The target is a response regulatory domain-containing protein from Chitinophagaceae. The site is a patch of helices and adjoining loops, where exposed hydrophobic side chains lie among amides and charged groups. The binder is an antibody Fv.

Target sequence: MVTPDKIRKKILLAEDDPDDRGFFFQFLNNRADLVLLPPVENGEEVFEYLAKAHNGTFPDLIILDQNMPKCNGLQTLTILKNNIQYKKIPVFMYSTYTDDYLVKKSMQLGARSVLEKPFSPEGYHKMINEMLELI

Starting design: VH: QVQLVESGGGVVQPGRSLRLSCAASGFTVSDYAMHWVRQAPGKGLEWVALILVVEDQKYYADSVKGRFTISRDNSKNTVYLQVNTLRAEDTALYYCARLPLGFPVRNEEDDDYWGQGTLVTVSS VL: QSVLTQPPSVSAAPGQMVTISCSGSSSNSGLLGLSWYQHLPGTAPKLLIYDASRRASGIPDRFSGSKSGTSVTLGITGLQTGDEADYYCGTLIVEDLEWVFGGGTKLTVL

Co-folded model of the target and the binder:
């Protein structure tokens, strides 16, 4: 698909584990079709980021780890989808363990999809490609 | 303009039930989180219930869990509070409100909106 | 267990400044943006400040809010007799996704 002017998709990752944040950026920073926004570490920081964002830094999609301190993924998703300014942002949940409860609850709350955290560079690219197809 | 009008209050005996209604105009009730808040005589504000945009997401204060049910009828643009097994301490003026969620937003177009309240008196 | 703690009352003379604190417990998880409400007797409450420091539409700039740690403060400068009211902080408690109000602070303008 040809998009005008090489519009890059801006991704906001919420992830408290520094190794997982590191892998995300290490494996994806060479993608010409992405802008990897500075990551945040919990749901409260997602809201702080969004409040300060302008058009050049507003995310095209948000990826939430479920297991985060202060404001976890499901709590963050709930709040995002109940705000008229944010409810249209595609939100993806990703987790080390994606049981049926997490999947059902996330989809019920308005997540675009729920994915398992990858273990390889190829897995990260596959995950992102799947997310991009769903927005 | 945005308006919220509560109704359904009254004087009832302990153990009885009422259904409070909140008719909304000027906005679509299913697009916003909606709250019930009450104030007992001589007391402060007490949050009672919240219904989120996703209808299966409902939250209640501990004081009313299991006795009160919040709901929404989108065809009537109305929010309800079913108040069951009423106790003397449930005597209060009950407000319906559309409140901001209280977290940072980029630009707000919108303030809080409150009705004038409907009085529930539980008296034996 | 108290989630939001406010002083029960504050007072100051017309033209003076007053601050009202609202403190969350450090044992609670995060507090998402905190709001301040003015409640005049016989009327519905009115939003003053949301997200700890942002003024609601039509609220004069003599009302301000600030946040430090788990504590949030409402400031009112240039006090007027019309500012006599009850003031409530309110917030969504993230852990339970429940809304709460503080106990309220009665402001008297002497």
């Amino acid at each position: 698909m040809v998009t005008p002017d090489k519009i890059r998709k801006k991704i906001l990752l919420a992830e408290d584990d520094p190794d997982d944040r590191g892998f995300f950026f290490q494996f994806l920073n060479n993608r010409a079709d992405l802008v990897l926004l500075p990551p945040v570490e919990n749901g409260e920081e997602v809201f702080e980021y969004l409040a300060k964002a302008h058009n050049g830094t507003f995310p095209d999609l948000i990826i939430l780890d479920q297991n985060m301190p202060k404001c976890n993924g499901l709590q963050t998703l709930t709040i995002l989808k109940n705000n008229i300014q944010y409810k249209k942002i595609p939100v993806f949940m990703y987790s080390t363990y994606t049981d049926d409860y997490l999947v059902k609850k996330s989809m019920q709350l308005g997540a675009r999809s729920v994915l398992e955290k990858p273990f390889s560079p190829e897995g990260y690219h596959k995950m992102i490609n799947e997310m991009l197809e769903l927005i | 303009q945005v308006q919220l009008v509560e109704s359904g209050g009254g004087v009832v005996q302990p153990g009885r039930s009422l259904r409070l209604s909140c008719a909304a105009s000027g906005f679509t009730v299913s697009d916003y989180a909606m709250h019930w808040v009450r104030q007992a005589p001589g007391k402060g504000l007490e949050w009672v219930a919240l219904i989120l945009v996703v209808e299966d997401q409902k939250y209640y204060a501990d004081s009313v869990k299991g006795r009160f049910t919040i709901s929404r009828d989108n065809s009537k643009n109305t929010v309800y509070l079913q108040v069951n097994t009423l106790r003397a301490e449930d005597t209060a003026l009950y407000y319906c409100a559309r409140l901001p969620l209280g977290f940072p937003v980029r630009n707000e177009e919108d303030d809080d909106y409150w009705g004038q309240g409907t009085l529930v008196t539980v008296s034996s | 267990q108290s989630v939001l703690t406010q002083p029960p009352s504050v007072s100051a003379a017309p033209g003076q400044m007053v601050t009202i604190s609202c403190s969350g417990s450090s044992s609670n998880s995060g507090l998402l943006g905190l709001s301040w409400y003015q409640h005049l007797p016989g009327t519905a409450p009115k939003l003053l400040i949301y997200d700890a420091s942002r003024r609601a539409s039509g609220i004069p700039d003599r009302f301000s809010g600030s946040k430090s740690g788990t504590s949030v403060t409402l400031g009112i400068t240039g006090l007027q007799t019309g500012d006599e009211a009850d003031y409530y902080c309110g917030t969504l408690i993230v852990e339970d996704l429940e809304w709460v109000f503080g106990g309220g602070t009665k402001l008297t303008v002497l």

Every structure here, and every gain, loss or lack of change, is a computational estimate rather than a measurement. Numbering is sequential along each chain. Antibody residues are labelled heavy or light, and unlabelled residues belong to the target.

At the start, heavy L52 and heavy V53 in CDR-H2 lie against N82, and heavy D31 pairs with K87. Heavy L101, heavy F103 and light L32 gather around I79, while CDR-L3 covers Q75 and T78.

## Round 1: heavy R106F

Heavy R106F, in CDR-H3, is expected to hurt. The arginine lies against A51 and F58 and hydrogen-bonds to the backbone of A53. Phenylalanine cannot donate that bond, which may be the trouble, but the variant cannot be placed reliably enough to read its contacts. The starting design remains the running best.

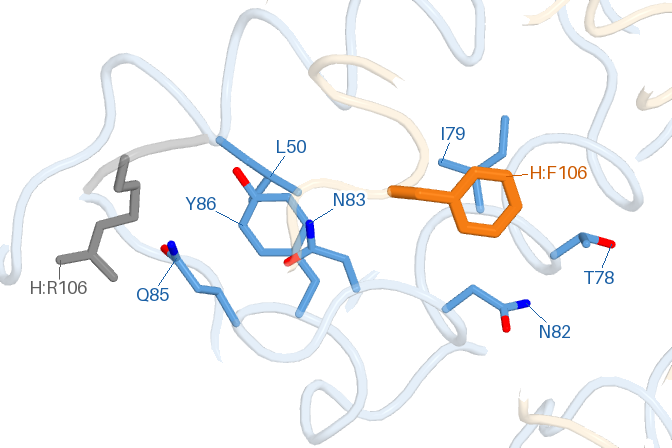
Heavy R106F laid onto the earlier design's pose near target I79, N82, N83 and Y86, with the old side chain gray, the new one orange and target residues blue. Each close-up shows one of several predicted models, with close polar atoms joined by dashes; the description keeps to bonds found in a majority of the models.

## Round 2: heavy D110N

Further along CDR-H3, heavy D110N is expected to help. The aspartate has no lasting contact with the target, whereas the asparagine hydrogen-bonds to N83 and Q85. An amide can donate as well as accept, which probably suits this polar loop better than a carboxylate. Heavy V105 also settles against A51, and heavy E109 against I84. The substitution is kept.

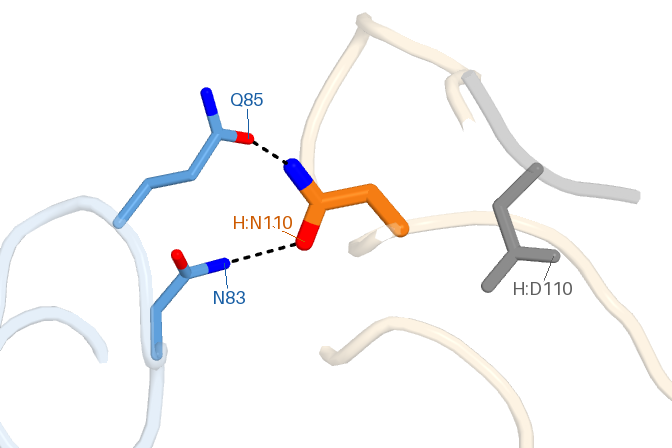
Heavy D110N with target N83 and Q85, the old binder laid onto the new pose.

## Round 3: light S29G

Light S29G, in CDR-L1, is expected to make little difference. The serine only grazes K70 and the glycine has no consistent partner, so there seems little to lose by removing the side chain. The serine stays.

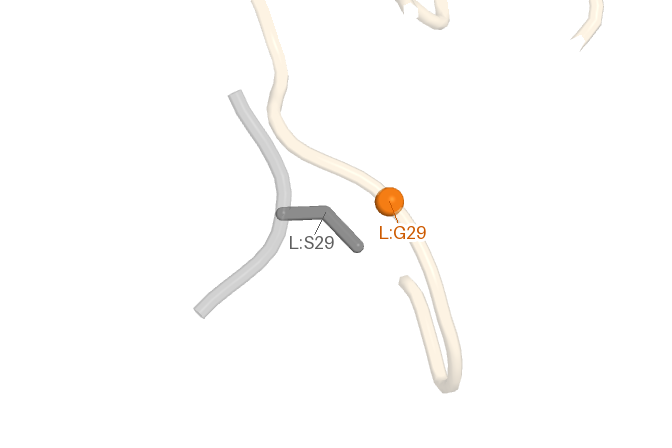
Light S29G, with no target residue close enough to be drawn.

## Round 4: heavy N107T

For heavy N107T, in CDR-H3, the expected effect is neutral. Threonine gives up the asparagine's hydrogen bond to Q85, while heavy N110 gains packing against that same glutamine. Either the bond is worth little or the packing compensates. The running best is unchanged.

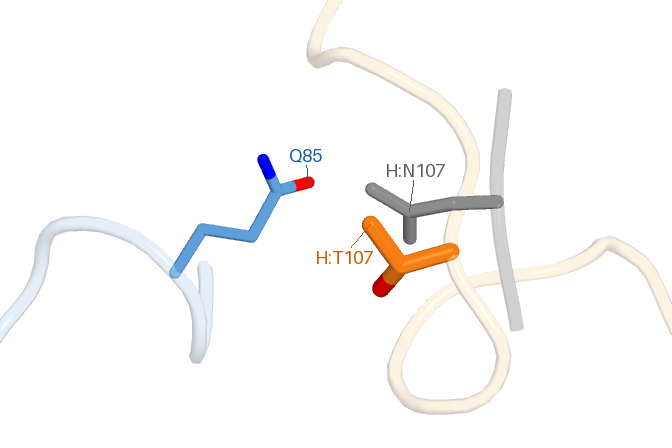
Heavy N107T beside target Q85.

## Round 5: heavy V53E

Heavy V53E, in CDR-H2, is expected to hurt badly. Locally it looks attractive: the glutamate keeps the valine's packing and backbone hydrogen bond with N82 and adds a salt bridge to K87. But in CDR-H3, heavy N110 loses its bond to N83, heavy E109 leaves I84, and heavy V105 trades A51 for Q85. The new ion pair apparently comes at the expense of the wider fit, and the valine is retained.

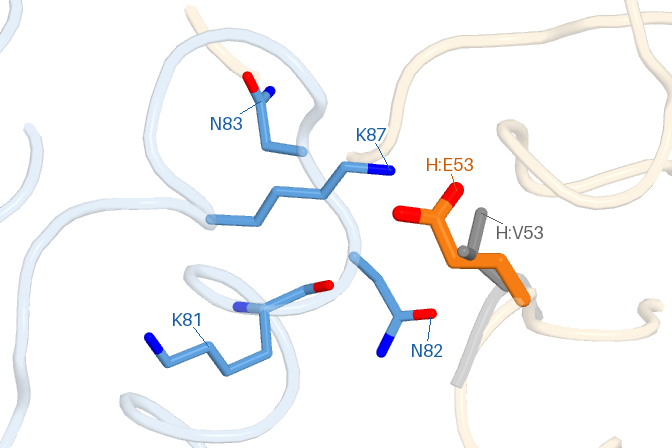
Heavy V53E with target K81, N82, N83 and K87.

## Round 6: heavy V53Y, heavy F103Y, light G30I

Together, heavy V53Y, heavy F103Y and light G30I are expected to hurt a great deal. Heavy Y53 keeps the N82 contacts and reaches K87 and the backbone of K81. Heavy F103 had been nestled among F47, I79, N83 and Y86; the tyrosine packs only against F47, with a backbone hydrogen bond to Y86. Light I30 exchanges the glycine's backbone-to-backbone bond with K70 for packing against E44, K70 and C71.

Elsewhere, CDR-H3 gains a bond to N83 but loses packing at F47, A51 and I84. The added bulk may be more than the interface accommodates, though no single substitution can be blamed. None is kept.

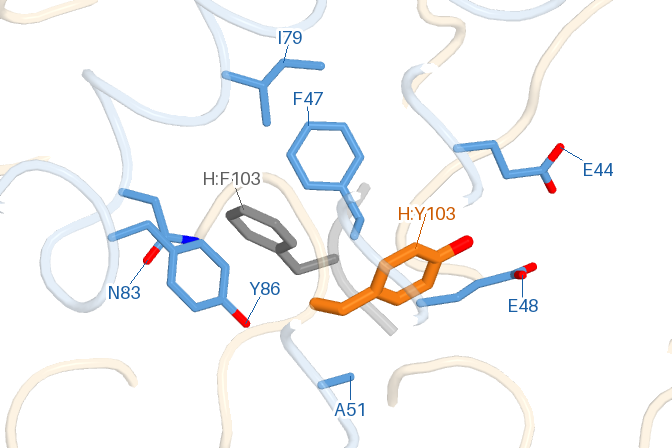
Heavy F103Y among target residues including F47, I79, N83 and Y86.

## Round 7: heavy V54D, heavy E55N, heavy F103L

The combination of heavy V54D, heavy E55N and heavy F103L is expected to leave things about level. In CDR-H2, heavy D54 keeps the backbone bond to N82 but sheds the valine's packing against K81, N82 and L109. Heavy N55 turns a marginal contact with Q108 into a hydrogen bond to its backbone. Heavy L103 keeps the phenylalanine's partners except I79, while heavy V105 leaves A51 and heavy N107 loses its bond to Q85. Gains and losses may cancel, and the set is not carried forward.

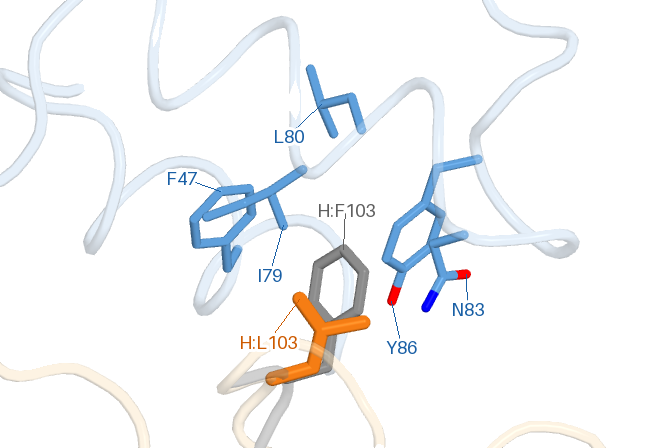
Heavy F103L with target F47, I79, L80, N83 and Y86.

## Round 8: heavy F103G, heavy N107T, light L97F

Heavy F103G, heavy N107T and light L97F are jointly expected to help. The glycine gives up all the ring's packing, and the threonine only brushes Q85. In CDR-L3, light F97 keeps the leucine's contacts with T78 and I79 and extends to Q75.

CDR-H3 also resettles: the backbone of heavy L101 bonds to N83, heavy P104 moves from F47 to Y86, and heavy N110 loses its N83 bond but packs against I84. The threonine alone was neutral, so the benefit plausibly comes from the freer loop, the broader aromatic face on the helix, or both. All three enter the running best.

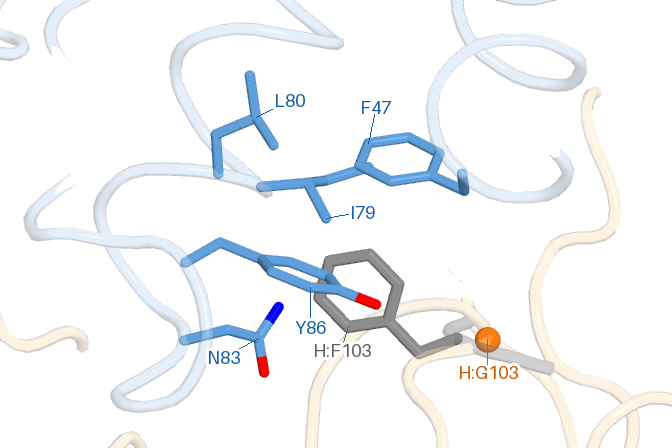
Heavy F103G with target F47, I79, L80, N83 and Y86.

## Round 9: light V94I

In CDR-L3, light V94I is expected to hurt. Both side chains rest on C71 and Q75, but with isoleucine, light L92 loses I79 while heavy P104 picks up A51. The extra methyl group may nudge CDR-L3 off the helix, although the local contacts do not explain the penalty. The substitution is dropped.

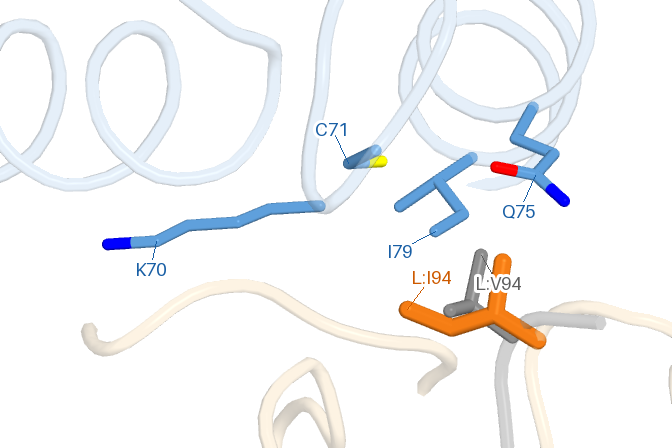
Light V94I with target K70, C71, Q75 and I79.

## Round 10: heavy Q57D

Heavy Q57D, in CDR-H2, is expected to help. The glutamine only skims K105 and L109, whereas the aspartate forms a salt bridge with K105. Unlike the ion pair in round 5, this one costs no contacts elsewhere, which is probably why it pays. It is carried forward.

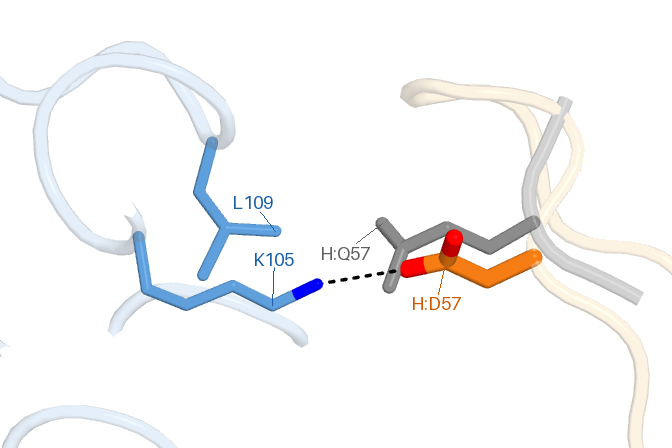
Heavy Q57D with target K105 and L109.

## Round 11: heavy P104G, light A56P, light V94P

Taken together, heavy P104G, light A56P and light V94P are expected to help. Heavy G104 keeps only a faint touch on Q85 and Y86, where the proline packed against Y86, but neighbouring heavy G103 now makes a backbone bond to N83. Light P94 preserves the valine's packing on C71 and Q75. Light position 56, in CDR-L2, has no stable target contact before or after.

Light N28 and light G30 also gain backbone-to-backbone bonds with K70, while heavy D31 loses K87 and heavy V105 loses A51. Glycine and proline change the shapes a loop can adopt, so a better main-chain fit is a reasonable inference, with the credit unassigned. This becomes the running best.

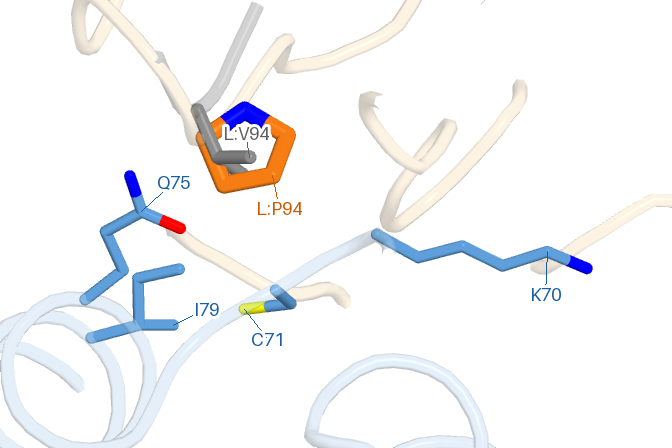
Light V94P with target K70, C71, Q75 and I79.

## Round 12: heavy V105S, heavy N110M, light S29Y

Heavy V105S with heavy N110M and light S29Y is expected to hurt. Heavy S105 lacks the valine's backbone bond to Q85. Heavy M110 lies against N83 and Q85 but loses the asparagine's Q85 hydrogen bond and I84 packing. Light Y29, like serine, hardly reaches K70. Light K67 also loses a salt bridge to E44, and light P94 leaves Q75. Losing the bonds to Q85 is a plausible cause, though it is not isolated, and the set is discarded.

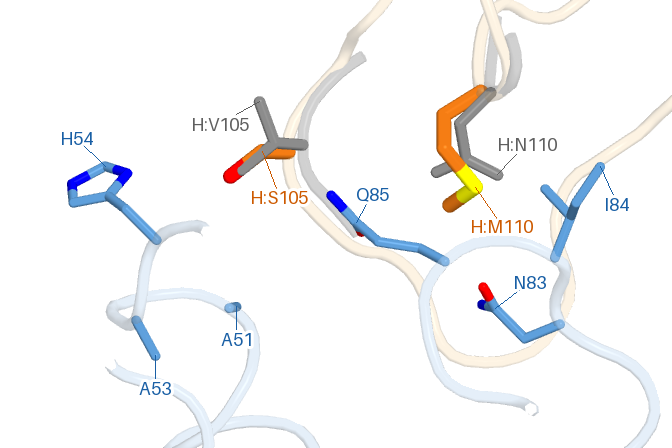
Heavy N110M and heavy V105S with target residues including A51, N83, I84 and Q85.

## Round 13: light R54Y

Light R54Y, in CDR-L2, is expected neither to help nor to hurt. The arginine hydrogen-bonds to the backbone of A51, while the tyrosine merely brushes A51 and K52. New packing of light D51 against target A51 may offset the loss. The arginine remains.

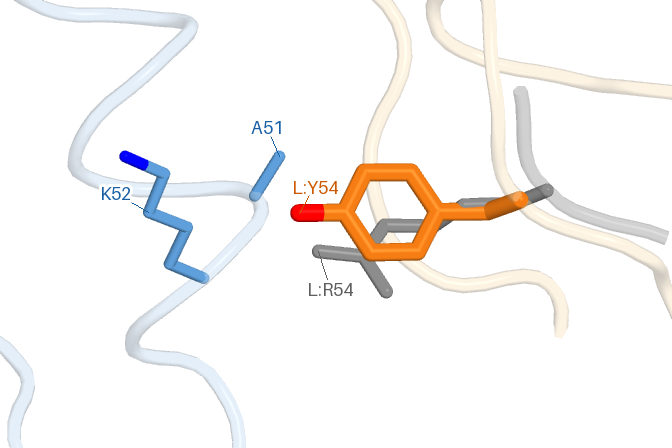
Light R54Y with target A51 and K52.

## Round 14: light S29R

With light S29R, no real change is expected. Arginine stays as marginal to K70 as serine. Light K67 loses E44 and light P94 loses Q75, just as in round 12, which suggests that the penalty there came mainly from the heavy-chain substitutions. The running best stands.

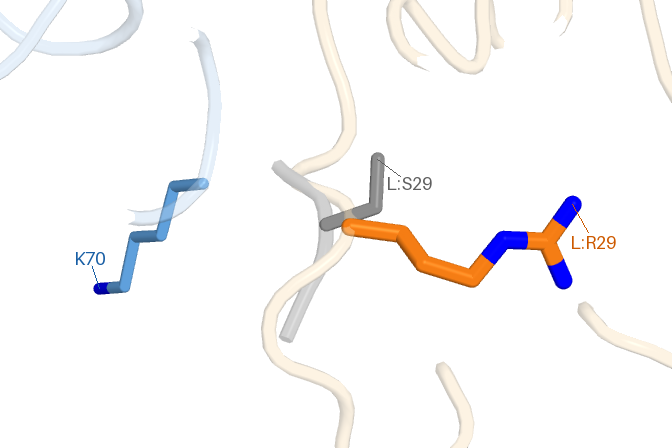
Light S29R beside target K70.

## Round 15: heavy Y32F, heavy V105M, light D51E

As a group, heavy Y32F, heavy V105M and light D51E are expected to hurt. Heavy F32, in CDR-H1, still rests on I84, and heavy M105 keeps the backbone bond to Q85. Light E51 packs against target A51, which the aspartate only grazed, and heavy G104 gains a backbone bond to Y86. These contacts do not account for the result. None of the three is kept.

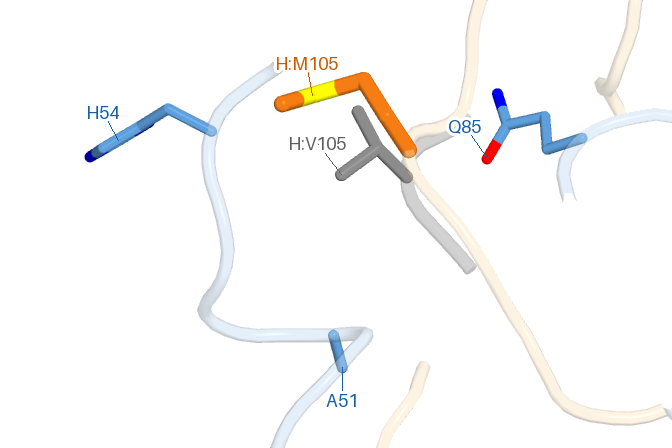
Heavy V105M with target A51, H54 and Q85.

## The final design

The overall best is the design from round 11, predicted to be far better than the start, with a confidently modelled interface. Its heavy chain carries Q57D, F103G, P104G, N107T and D110N, and its light chain carries A56P, V94P and L97F.

Final sequence: VH: QVQLVESGGGVVQPGRSLRLSCAASGFTVSDYAMHWVRQAPGKGLEWVALILVVEDDKYYADSVKGRFTISRDNSKNTVYLQVNTLRAEDTALYYCARLPLGGGVRTEENDDYWGQGTLVTVSS VL: QSVLTQPPSVSAAPGQMVTISCSGSSSNSGLLGLSWYQHLPGTAPKLLIYDASRRPSGIPDRFSGSKSGTSVTLGITGLQTGDEADYYCGTLIPEDFEWVFGGGTKLTVL

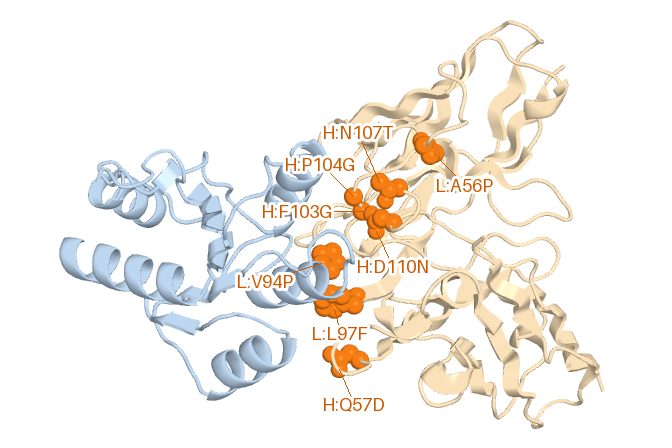
The whole final complex, with the target pale blue, the binder pale orange and side chains that differ from the start as orange spheres.

## What this target wants

The predictions favor hydrophobic cover for C71, Q75, T78 and I79, supplied by light L92, a compact light P94 and an aromatic light F97. Along N82 to Q85 they favor hydrogen bonds, mostly from the backbone of heavy V53, V54, L101, G103 and V105, with an amide at heavy 110 and packing on I84 from heavy Y32 and heavy E109. The CDR-L1 backbone pairs similarly with K70. Complementary charges flank these contacts, with heavy D57 facing K105 and framework residue light K67 facing E44 and E48.

The predictions disfavor glutamate at heavy 53, phenylalanine at heavy 106 and isoleucine at light 94. They also disfavor combinations that add bulk at heavy 53, heavy 103 and light 30, or that strip the hydrogen bonds from Q85. Light 29, light 54 and heavy 107 tolerate the single substitutions tried. Overall, they favor side chains that let the loops lie close to the target, since a new contact can accompany a poorer design when established ones are lost.